# Side-chain swaps in a minibinder against a YCII-related domain-containing protein

The target is a YCII-related domain-containing protein from Pseudomonadota.

Target sequence: MLYLVVLTYLRPLAEVDAQLAAHRAYLTEHYRAGHFLLSGPQDPRRGGVILARADAREIVETWVAQDPFHRAGVASYEIIGWQPLLRAAEVPECLAPAASVP

Starting binder sequence: GEEARRRAQRIHLALVDAFLNLPPTPFSIRAAIAAAERFARETGSPLMKEYFRRFRDILKRDPGDPAKLHADLRKLKREYLKDAKADNERHR

Computed backbone of the complex, before any changes:
Amino acid sequence: MLYLVVLTYLRPLAEVDAQLAAHRAYLTEHYRAGHFLLSGPQDPRRGGVILARADAREIVETWVAQDPFHRAGVASYEIIGWQPLLRAAEVPECLAPAASVP
Amino acid sequence: GEEARRRAQRIHLALVDAFLNLPPTPFSIRAAIAAAERFARETGSPLMKEYFRRFRDILKRDPGDPAKLHADLRKLKREYLKDAKADNERHR
């Protein structure tokens, strides 16, 4: 199952930026483990988005609670479970095995 | 069925690994306890019910010592991997 994790910043960008190195180290561990597929800041920069892969929502909830941004209270999180039904041909089938190429 | 049993195994390992690879917070501990209790109730696998309960109990007994928590979870993971391998062989 895929999950969109949408972060909304709760504090000024200076306080968010103070946590940014720790947050990036946290993301790096999850990329290395194959849990996170894509992530980046929102435009405009009011938060961020992480595309995650997990077997249950509760796993993603645990991961979110360990994010340095969560610990520092600088972001709130929304977790959206998602099953792609359509994909572009260039998106690997293994990421969306139930999706059709229109 | 077999798919449900294998999924429960992956969920258990992912929850344990979250605490082996990243520092716990009070909120993450509460979330993981609730998850373990739910999956222990829902799984039809006696092995997975046992291991979800053991994981939960380790988190509930956490004295706030991260080194103790990590050592207990490493031991749990080693025992789990051995028992899950044996269980998979019996269900092949």
């Amino acid at each position: 199952m895929l999950y969109l994790v949408v972060l909304t910043y709760l504090r000024p960008l200076a306080e968010v930026d103070a946590q940014l190195a720790a947050h990036r180290a946290y993301l790096t561990e999850h990329y290395r483990a194959g849990h996170f597929l894509l992530s980046g800041p929102q435009d405009p920069r009011r938060g961020g988005v992480i595309l995650a892969r997990a077997d249950a929502r509760e796993i993603v909830e645990t991961w979110v609670a360990q994010d340095p941004f969560h610990r520092a209270g600088v972001a709130s999180y929304e977790i959206i479970g998602w099953q792609p039904l359509l994909r572009a041909a260039e998106v690997p089938e293994c990421l969306a095995p139930a999706a059709s190429v229109p | 069925g077999e798919e449900a049993r294998r999924r429960a195994q992956r969920i258990h390992l992912a929850l344990v690994d979250a605490f082996l690879n990243l520092p716990p917070t009070p909120f993450s501990i509460r979330a993981a306890i609730a998850a373990a209790e739910r999956f222990a109730r829902e799984t039809g696998s006696p092995l997975m019910k046992e291991y979800f309960r053991r994981f939960r109990d380790i988190l509930k007994r956490d004295p706030g010592d991260p080194a103790k928590l990590h050592a207990d979870l490493r031991k749990l993971k080693r025992e789990y991997l051995k028992d899950a391998k044996a269980d998979n062989e019996r269900h092949r």

Every structure and binding effect described here is a computational prediction, not a measurement.

1. Swap in histidine in place of Ser28 and the binder is predicted to bind far more weakly than the starting design, which serves as the reference until a mutant beats it. Ser28, in the binder's second helix, rests against the target's Ala65. The mutant cannot be placed reliably on the target, perhaps because a ring needs more room than serine does.

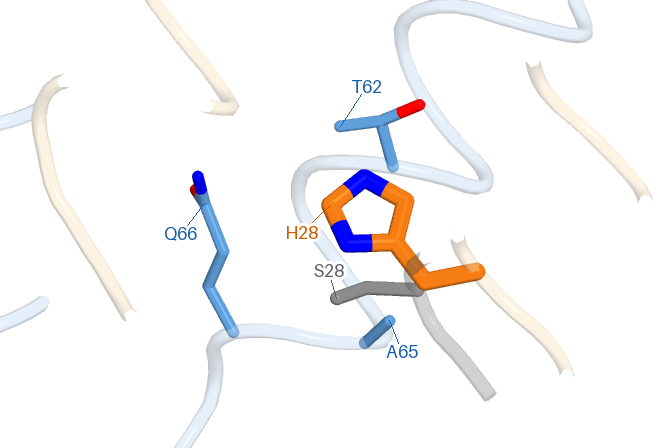
Histidine (orange) in place of the binder's Ser28 (gray), with target residues Thr62, Ala65 and Gln66 in blue. Each close-up shows one of several predicted models, with close polar atoms joined by dashes; some don't hold up in repeat predictions, and the text doesn't count them.

2. Judged against the reference, the mutant with asparagine in place of Pro24 has a far looser predicted hold. This loop proline has no consistent contact with the target, so lost contacts don't explain why the mutant's binding mode becomes uncertain. Proline restricts the backbone and may help shape the loop.

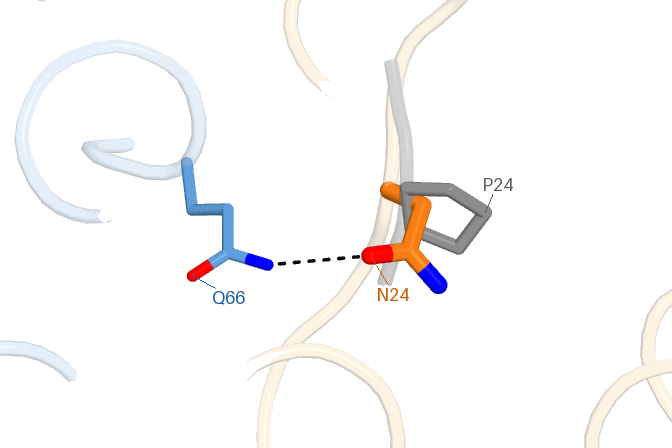
Asparagine in place of Pro24, shown with the target's Gln66.

3. Benchmarked against the reference, asparagine in place of Ala32 ranks far lower for predicted binding. The alanine, in helix 2, only grazes the target's Thr62, and the mutant gives no dependable complex. Even a light contact may leave little space for a larger, polar group.

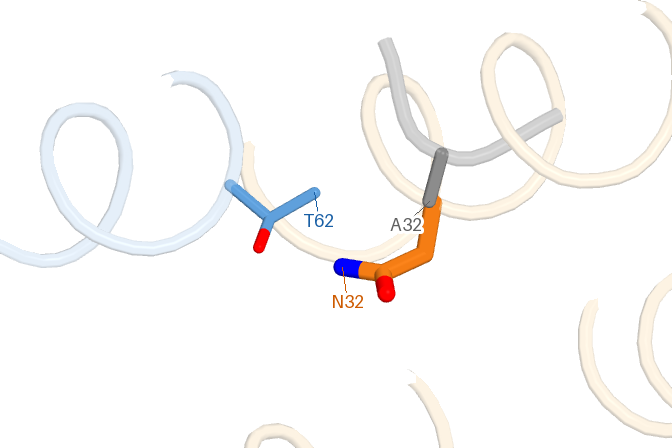
Asparagine in place of Ala32, shown with the target's Thr62.

4. Grafting glutamate in place of Ala32 onto the reference greatly loosens its modelled grip. Again the bound arrangement is uncertain. Glutamate is charged and asparagine is neutral, so the likelier problem near the target's Thr62 is something they share, such as extra size or polarity.

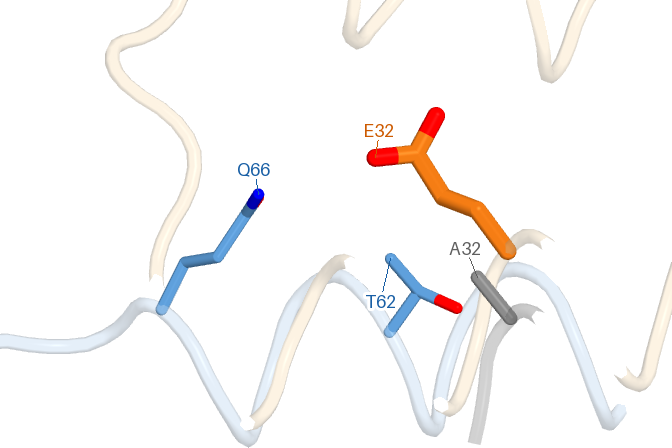
Glutamate in place of Ala32, overlaid on the reference's pose, with the target's Thr62 and Gln66.

5. Put arginine in place of Ala18 and the binder is expected to bind more weakly. This helix 1 alanine hydrogen-bonds through its backbone to the target's Gln66. Arginine has the same backbone, but its long side chain may hinder that close approach, though the mutant's placement is too uncertain to tell.

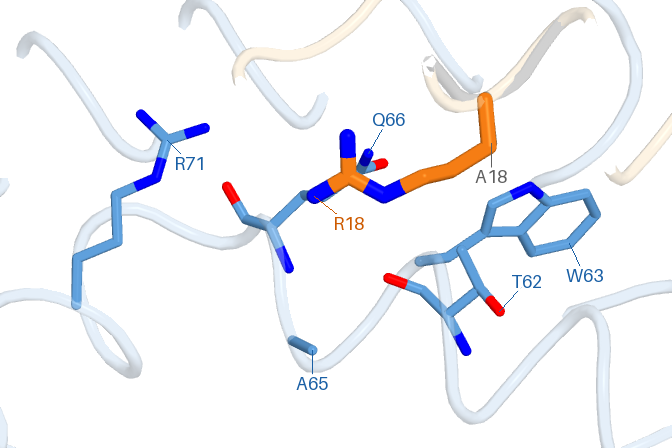
Arginine in place of Ala18, overlaid on the reference's pose, with the target's Thr62, Trp63, Ala65, Gln66 and Arg71.

6. Compared with the reference, isoleucine in place of Phe39 gives a looser computed hold. The phenylalanine, in helix 2, lies against the target's Ala56 and Glu58. No trustworthy complex emerges with isoleucine, whose shorter, branched side chain may not reach as far.

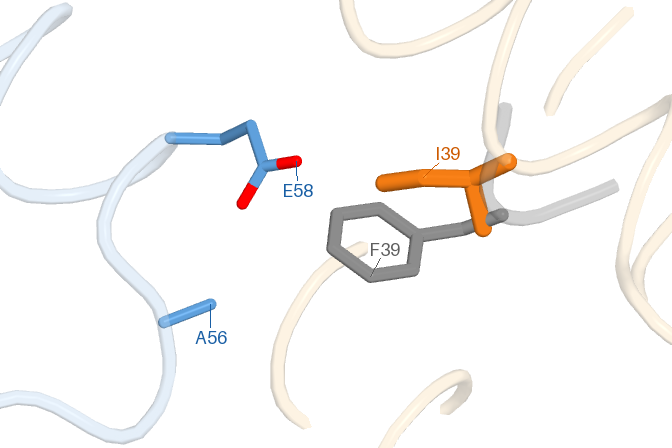
Isoleucine in place of Phe39, shown with the target's Ala56 and Glu58.

7. Set beside the reference, histidine in place of Phe39 ranks lower for predicted binding, with no clear binding mode. Histidine keeps a flat ring, but a smaller and more polar one, which apparently cannot stand in for phenylalanine against the target's Ala56 and Glu58.

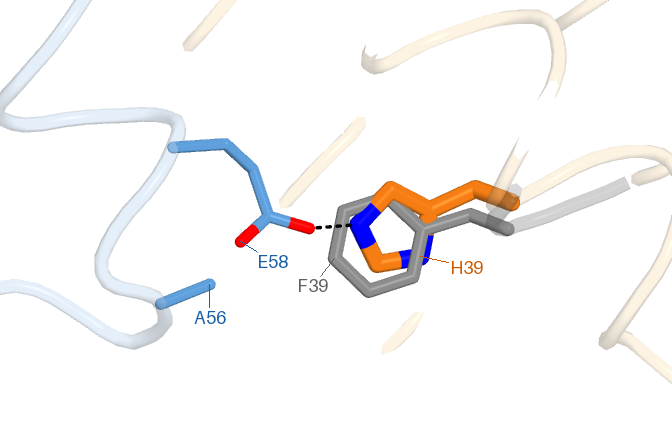
Histidine in place of Phe39, shown with the target's Ala56 and Glu58.

8. Introducing tryptophan in place of Thr25 sharply loosens the predicted grip. This loop threonine hydrogen-bonds to the backbone of the target's Ala65 and leans on its Arg71. The mutant has no convincing fit, and a bulky indole probably cannot reproduce that short-range geometry.

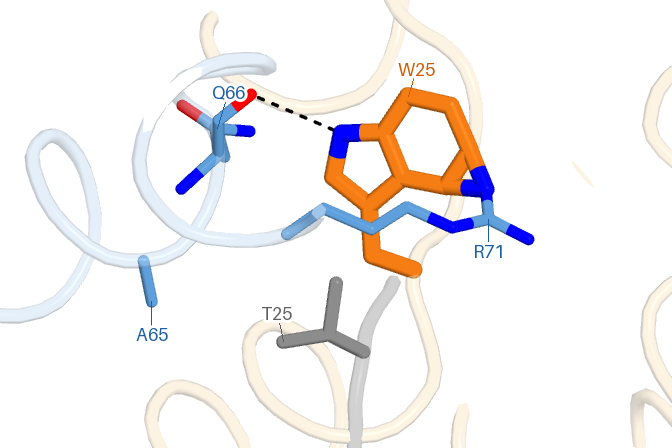
Tryptophan in place of Thr25, shown with the target's Ala65, Gln66 and Arg71.

9. Swap in tyrosine in place of Ala32 and predicted binding ends up far weaker, without a settled position on the target. An amide, an acid and an aromatic ring now fare alike here, which points to limited room beside the target's Thr62.

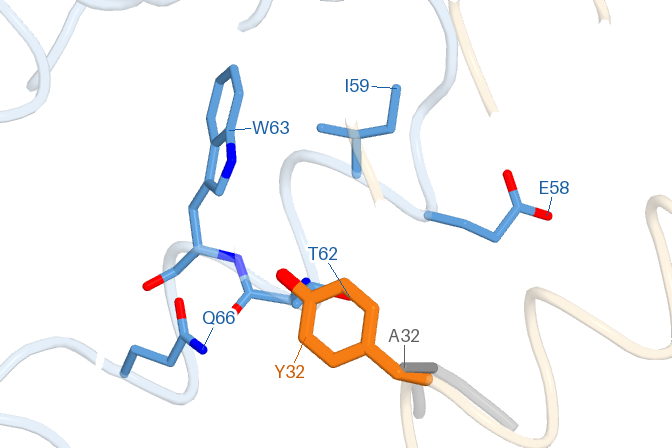
Tyrosine in place of Ala32, overlaid on the reference's pose, with the target's Glu58, Ile59, Thr62, Trp63 and Gln66.

10. Judged against the reference, serine in place of Phe19 leaves the modelled hold far looser. The ring extends from helix 1 to sit against the target's Thr62, and without it the complex is poorly defined. Serine presumably offers too little nonpolar surface to fill that space.

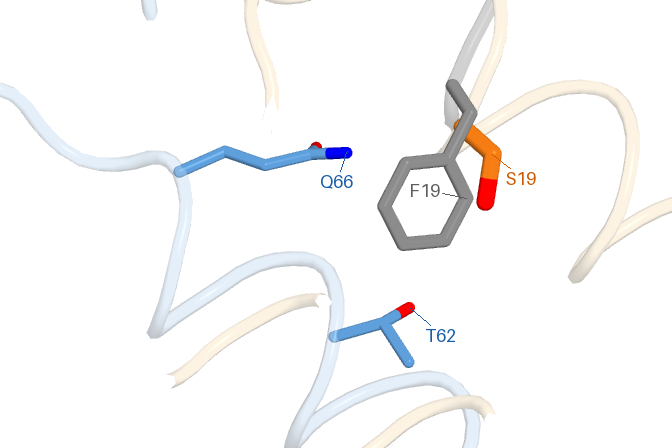
Serine in place of Phe19, shown with the target's Thr62 and Gln66.

11. Benchmarked against the reference, methionine in place of Ala14 ranks far lower for computed binding. The alanine, in helix 1, nestles against the target's Ile59. The mutant cannot be positioned with confidence, plausibly because a longer side chain pushes the helix away.

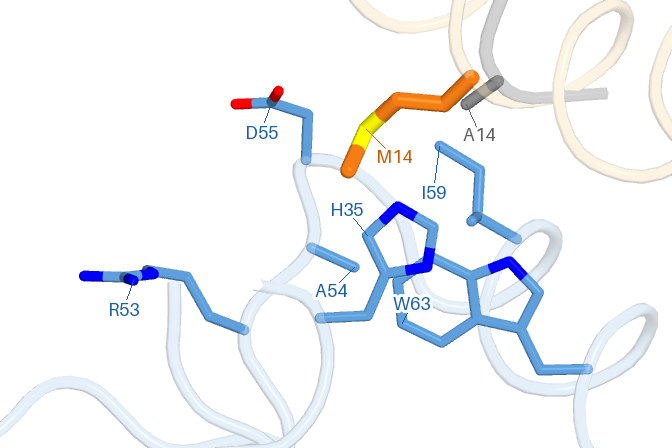
Methionine in place of Ala14, shown with the target's His35, Arg53, Ala54, Asp55, Ile59 and Trp63.

12. Grafting arginine in place of Phe39 leaves the predicted grip about unchanged, so the reference keeps phenylalanine. The ring's packing against the target's Ala56 and Glu58 gives way to a salt bridge with that same glutamate. Arginine's reach and charge seem to compensate in a way that isoleucine and histidine do not.

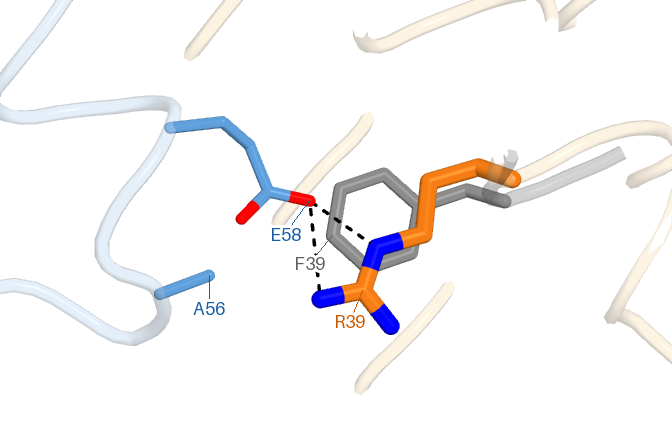
Arginine in place of Phe39, shown with the target's Ala56 and Glu58.

13. Put isoleucine in place of Ala31 and the binder is predicted to bind far more strongly. The alanine, in helix 2, makes no lasting contact, whereas isoleucine reaches the target's Glu61. Glutamate has a nonpolar stem beneath its charged tip, and covering that stem may explain the gain. This mutant becomes the reference.

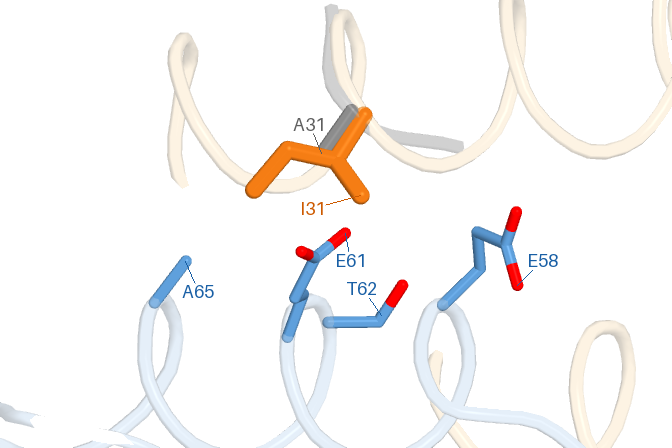
Isoleucine in place of Ala31, shown with the target's Glu58, Glu61, Thr62 and Ala65.

14. Compared with the reference, which now carries Ile31, isoleucine in place of Arg7 gives a looser predicted hold. The arginine, in helix 1, hydrogen-bonds to the backbone of the target's Asp55. Isoleucine merely brushes that residue and has no side-chain donor, so the missing bond is the likely cost.

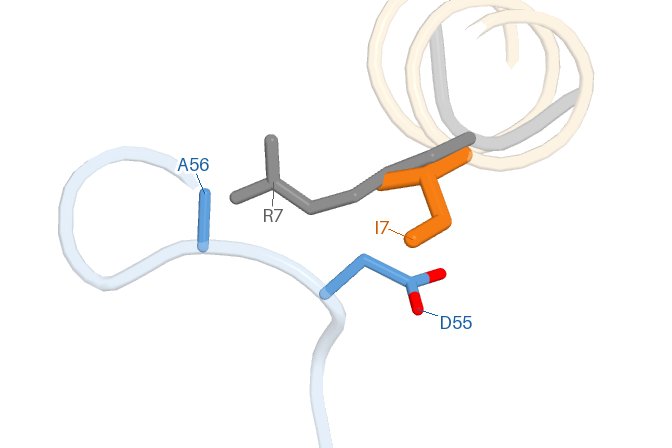
Isoleucine in place of Arg7, shown with the target's Asp55 and Ala56.

15. Set beside the reference, tyrosine in place of Ala14 ranks far lower for expected binding and yields no reliable complex. As with methionine, the simplest reading is that the spot against the target's Ile59 suits a small side chain.

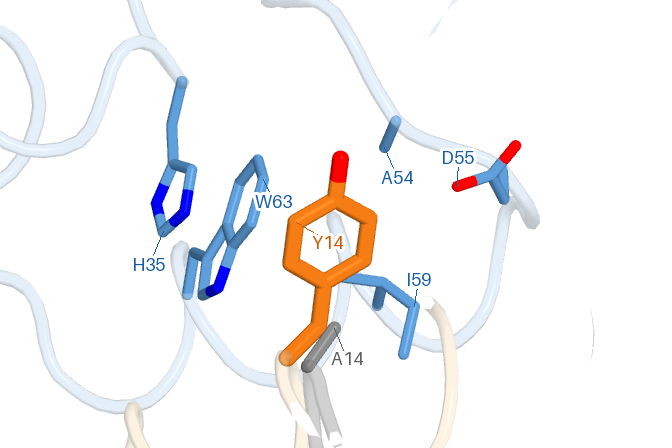
Tyrosine in place of Ala14, shown with the target's His35, Ala54, Asp55, Ile59 and Trp63.

16. Introducing glutamine in place of Ser28 greatly loosens the computed grip. Serine sits against the target's Ala65, while the mutant's placement is unresolved. Glutamine and histidine can both hydrogen-bond, as serine can, so size looks like the trouble in both cases.

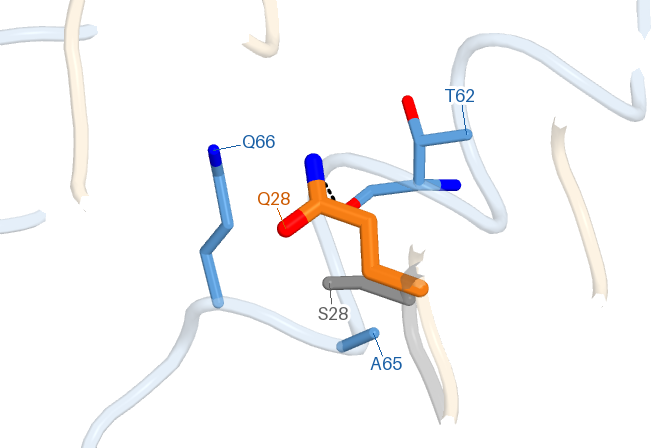
Glutamine in place of Ser28, shown with the target's Thr62, Ala65 and Gln66.

17. Swap in lysine in place of Ala35 and modelled binding ends up far weaker. This helix 2 alanine lies against the target's Glu58. Lysine could in principle pair with that acid, yet no well-defined complex results. An opposite charge probably helps little where the side chain has no room.

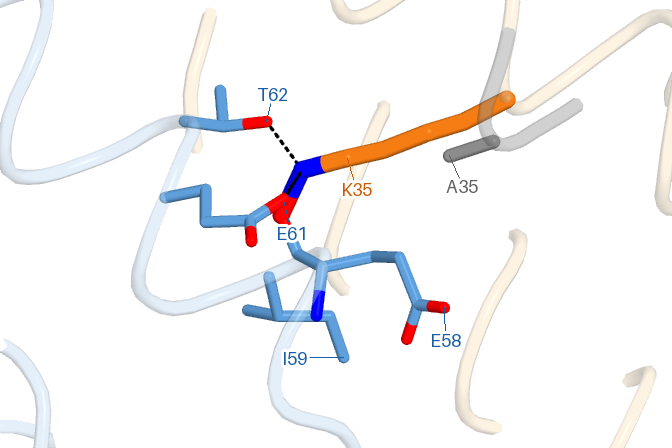
Lysine in place of Ala35, shown with the target's Glu58, Ile59, Glu61 and Thr62.

18. Judged against the reference, glutamate in place of Phe27 gives a firmer predicted hold. Both side chains at this helix 2 position rest on the target's Ala65 and His70, so the contacts don't explain the gain. A charged group may simply suit the spot if it is partly exposed to water. Glu27 joins Ile31 in the reference.

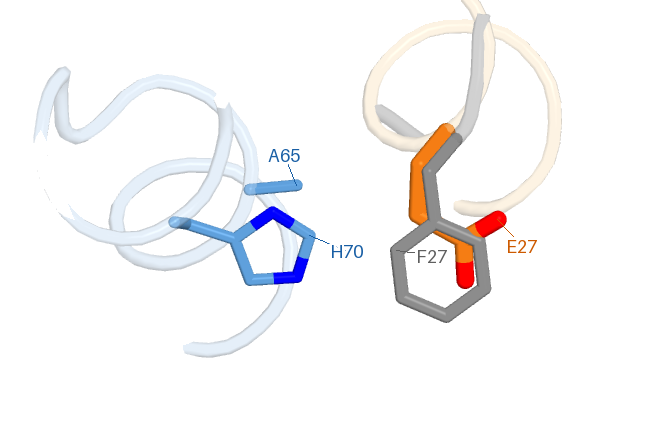
Glutamate in place of Phe27, shown with the target's Ala65 and His70.

19. Grafting glycine in place of Leu22 onto the reference improves its predicted grip, and the swap is kept. The loop leucine contacts the target's Tyr26, Glu29 and His30, while glycine only skims its Gln66. However, the binder's Pro23 now lies against that glutamine and makes a backbone hydrogen bond to it. The binder's Thr25 also regains contact with the target's Arg71, while binder Ser28 loses contact with target Ala65. Glycine's flexibility may let the loop settle more favorably.

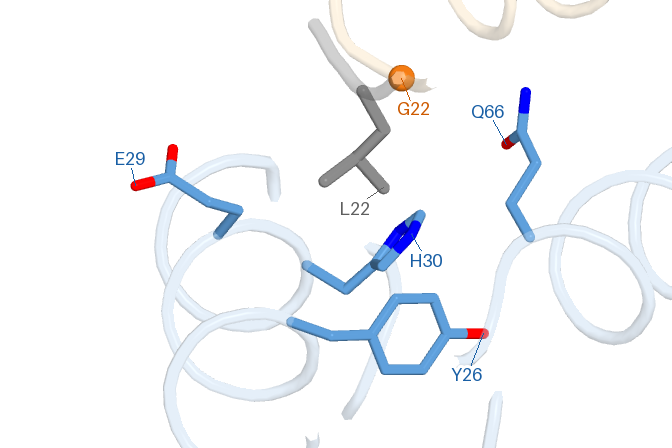
Glycine in place of Leu22, shown with the target's Tyr26, Glu29, His30 and Gln66.

The best design overall has glycine in place of Leu22, glutamate in place of Phe27 and isoleucine in place of Ala31. It ranks far above the start for predicted binding, and its interface is modelled with confidence.

Final binder sequence: GEEARRRAQRIHLALVDAFLNGPPTPESIRIAIAAAERFARETGSPLMKEYFRRFRDILKRDPGDPAKLHADLRKLKREYLKDAKADNERHR

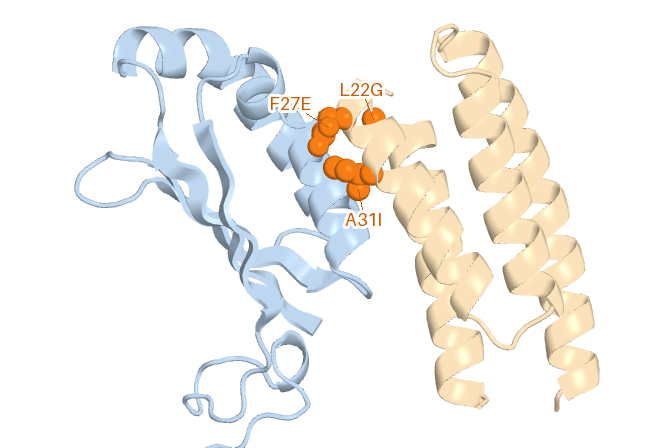
The whole final complex, with the target in pale blue, the binder in pale orange and the side chains that differ from the start as orange spheres.

For this target, the predictions favor a binder that follows its surface from Asp55 to Arg71 with two helices and a connecting loop. On binder helix 1, that means a hydrogen-bond donor at Arg7 for the target's Asp55 and a large nonpolar side chain at Phe19 for the target's Thr62. On helix 2, it means hydrophobic Ile31 against the target's Glu61, glutamate over phenylalanine at position 27, and phenylalanine or arginine at position 39 beside the target's Glu58. In the loop, they favor flexible Gly22, rigid Pro24 and hydrogen-bonding Thr25, with Pro23 meeting the target's Gln66.

The binder's Arg10 and Arg38 also form salt bridges with the target's Asp55 and Glu58, respectively, and the binder's Ile11 and Leu15 cover the target's Ile59, though no swap tests these four.

Above all, the predictions favor keeping the binder's Ala14, Ala18, Ser28, Ala32 and Ala35 small, since every larger side chain tried there weakens computed binding. Avoid adding bulk where a small residue already touches this target, and use it at position 31, where alanine falls short of the surface.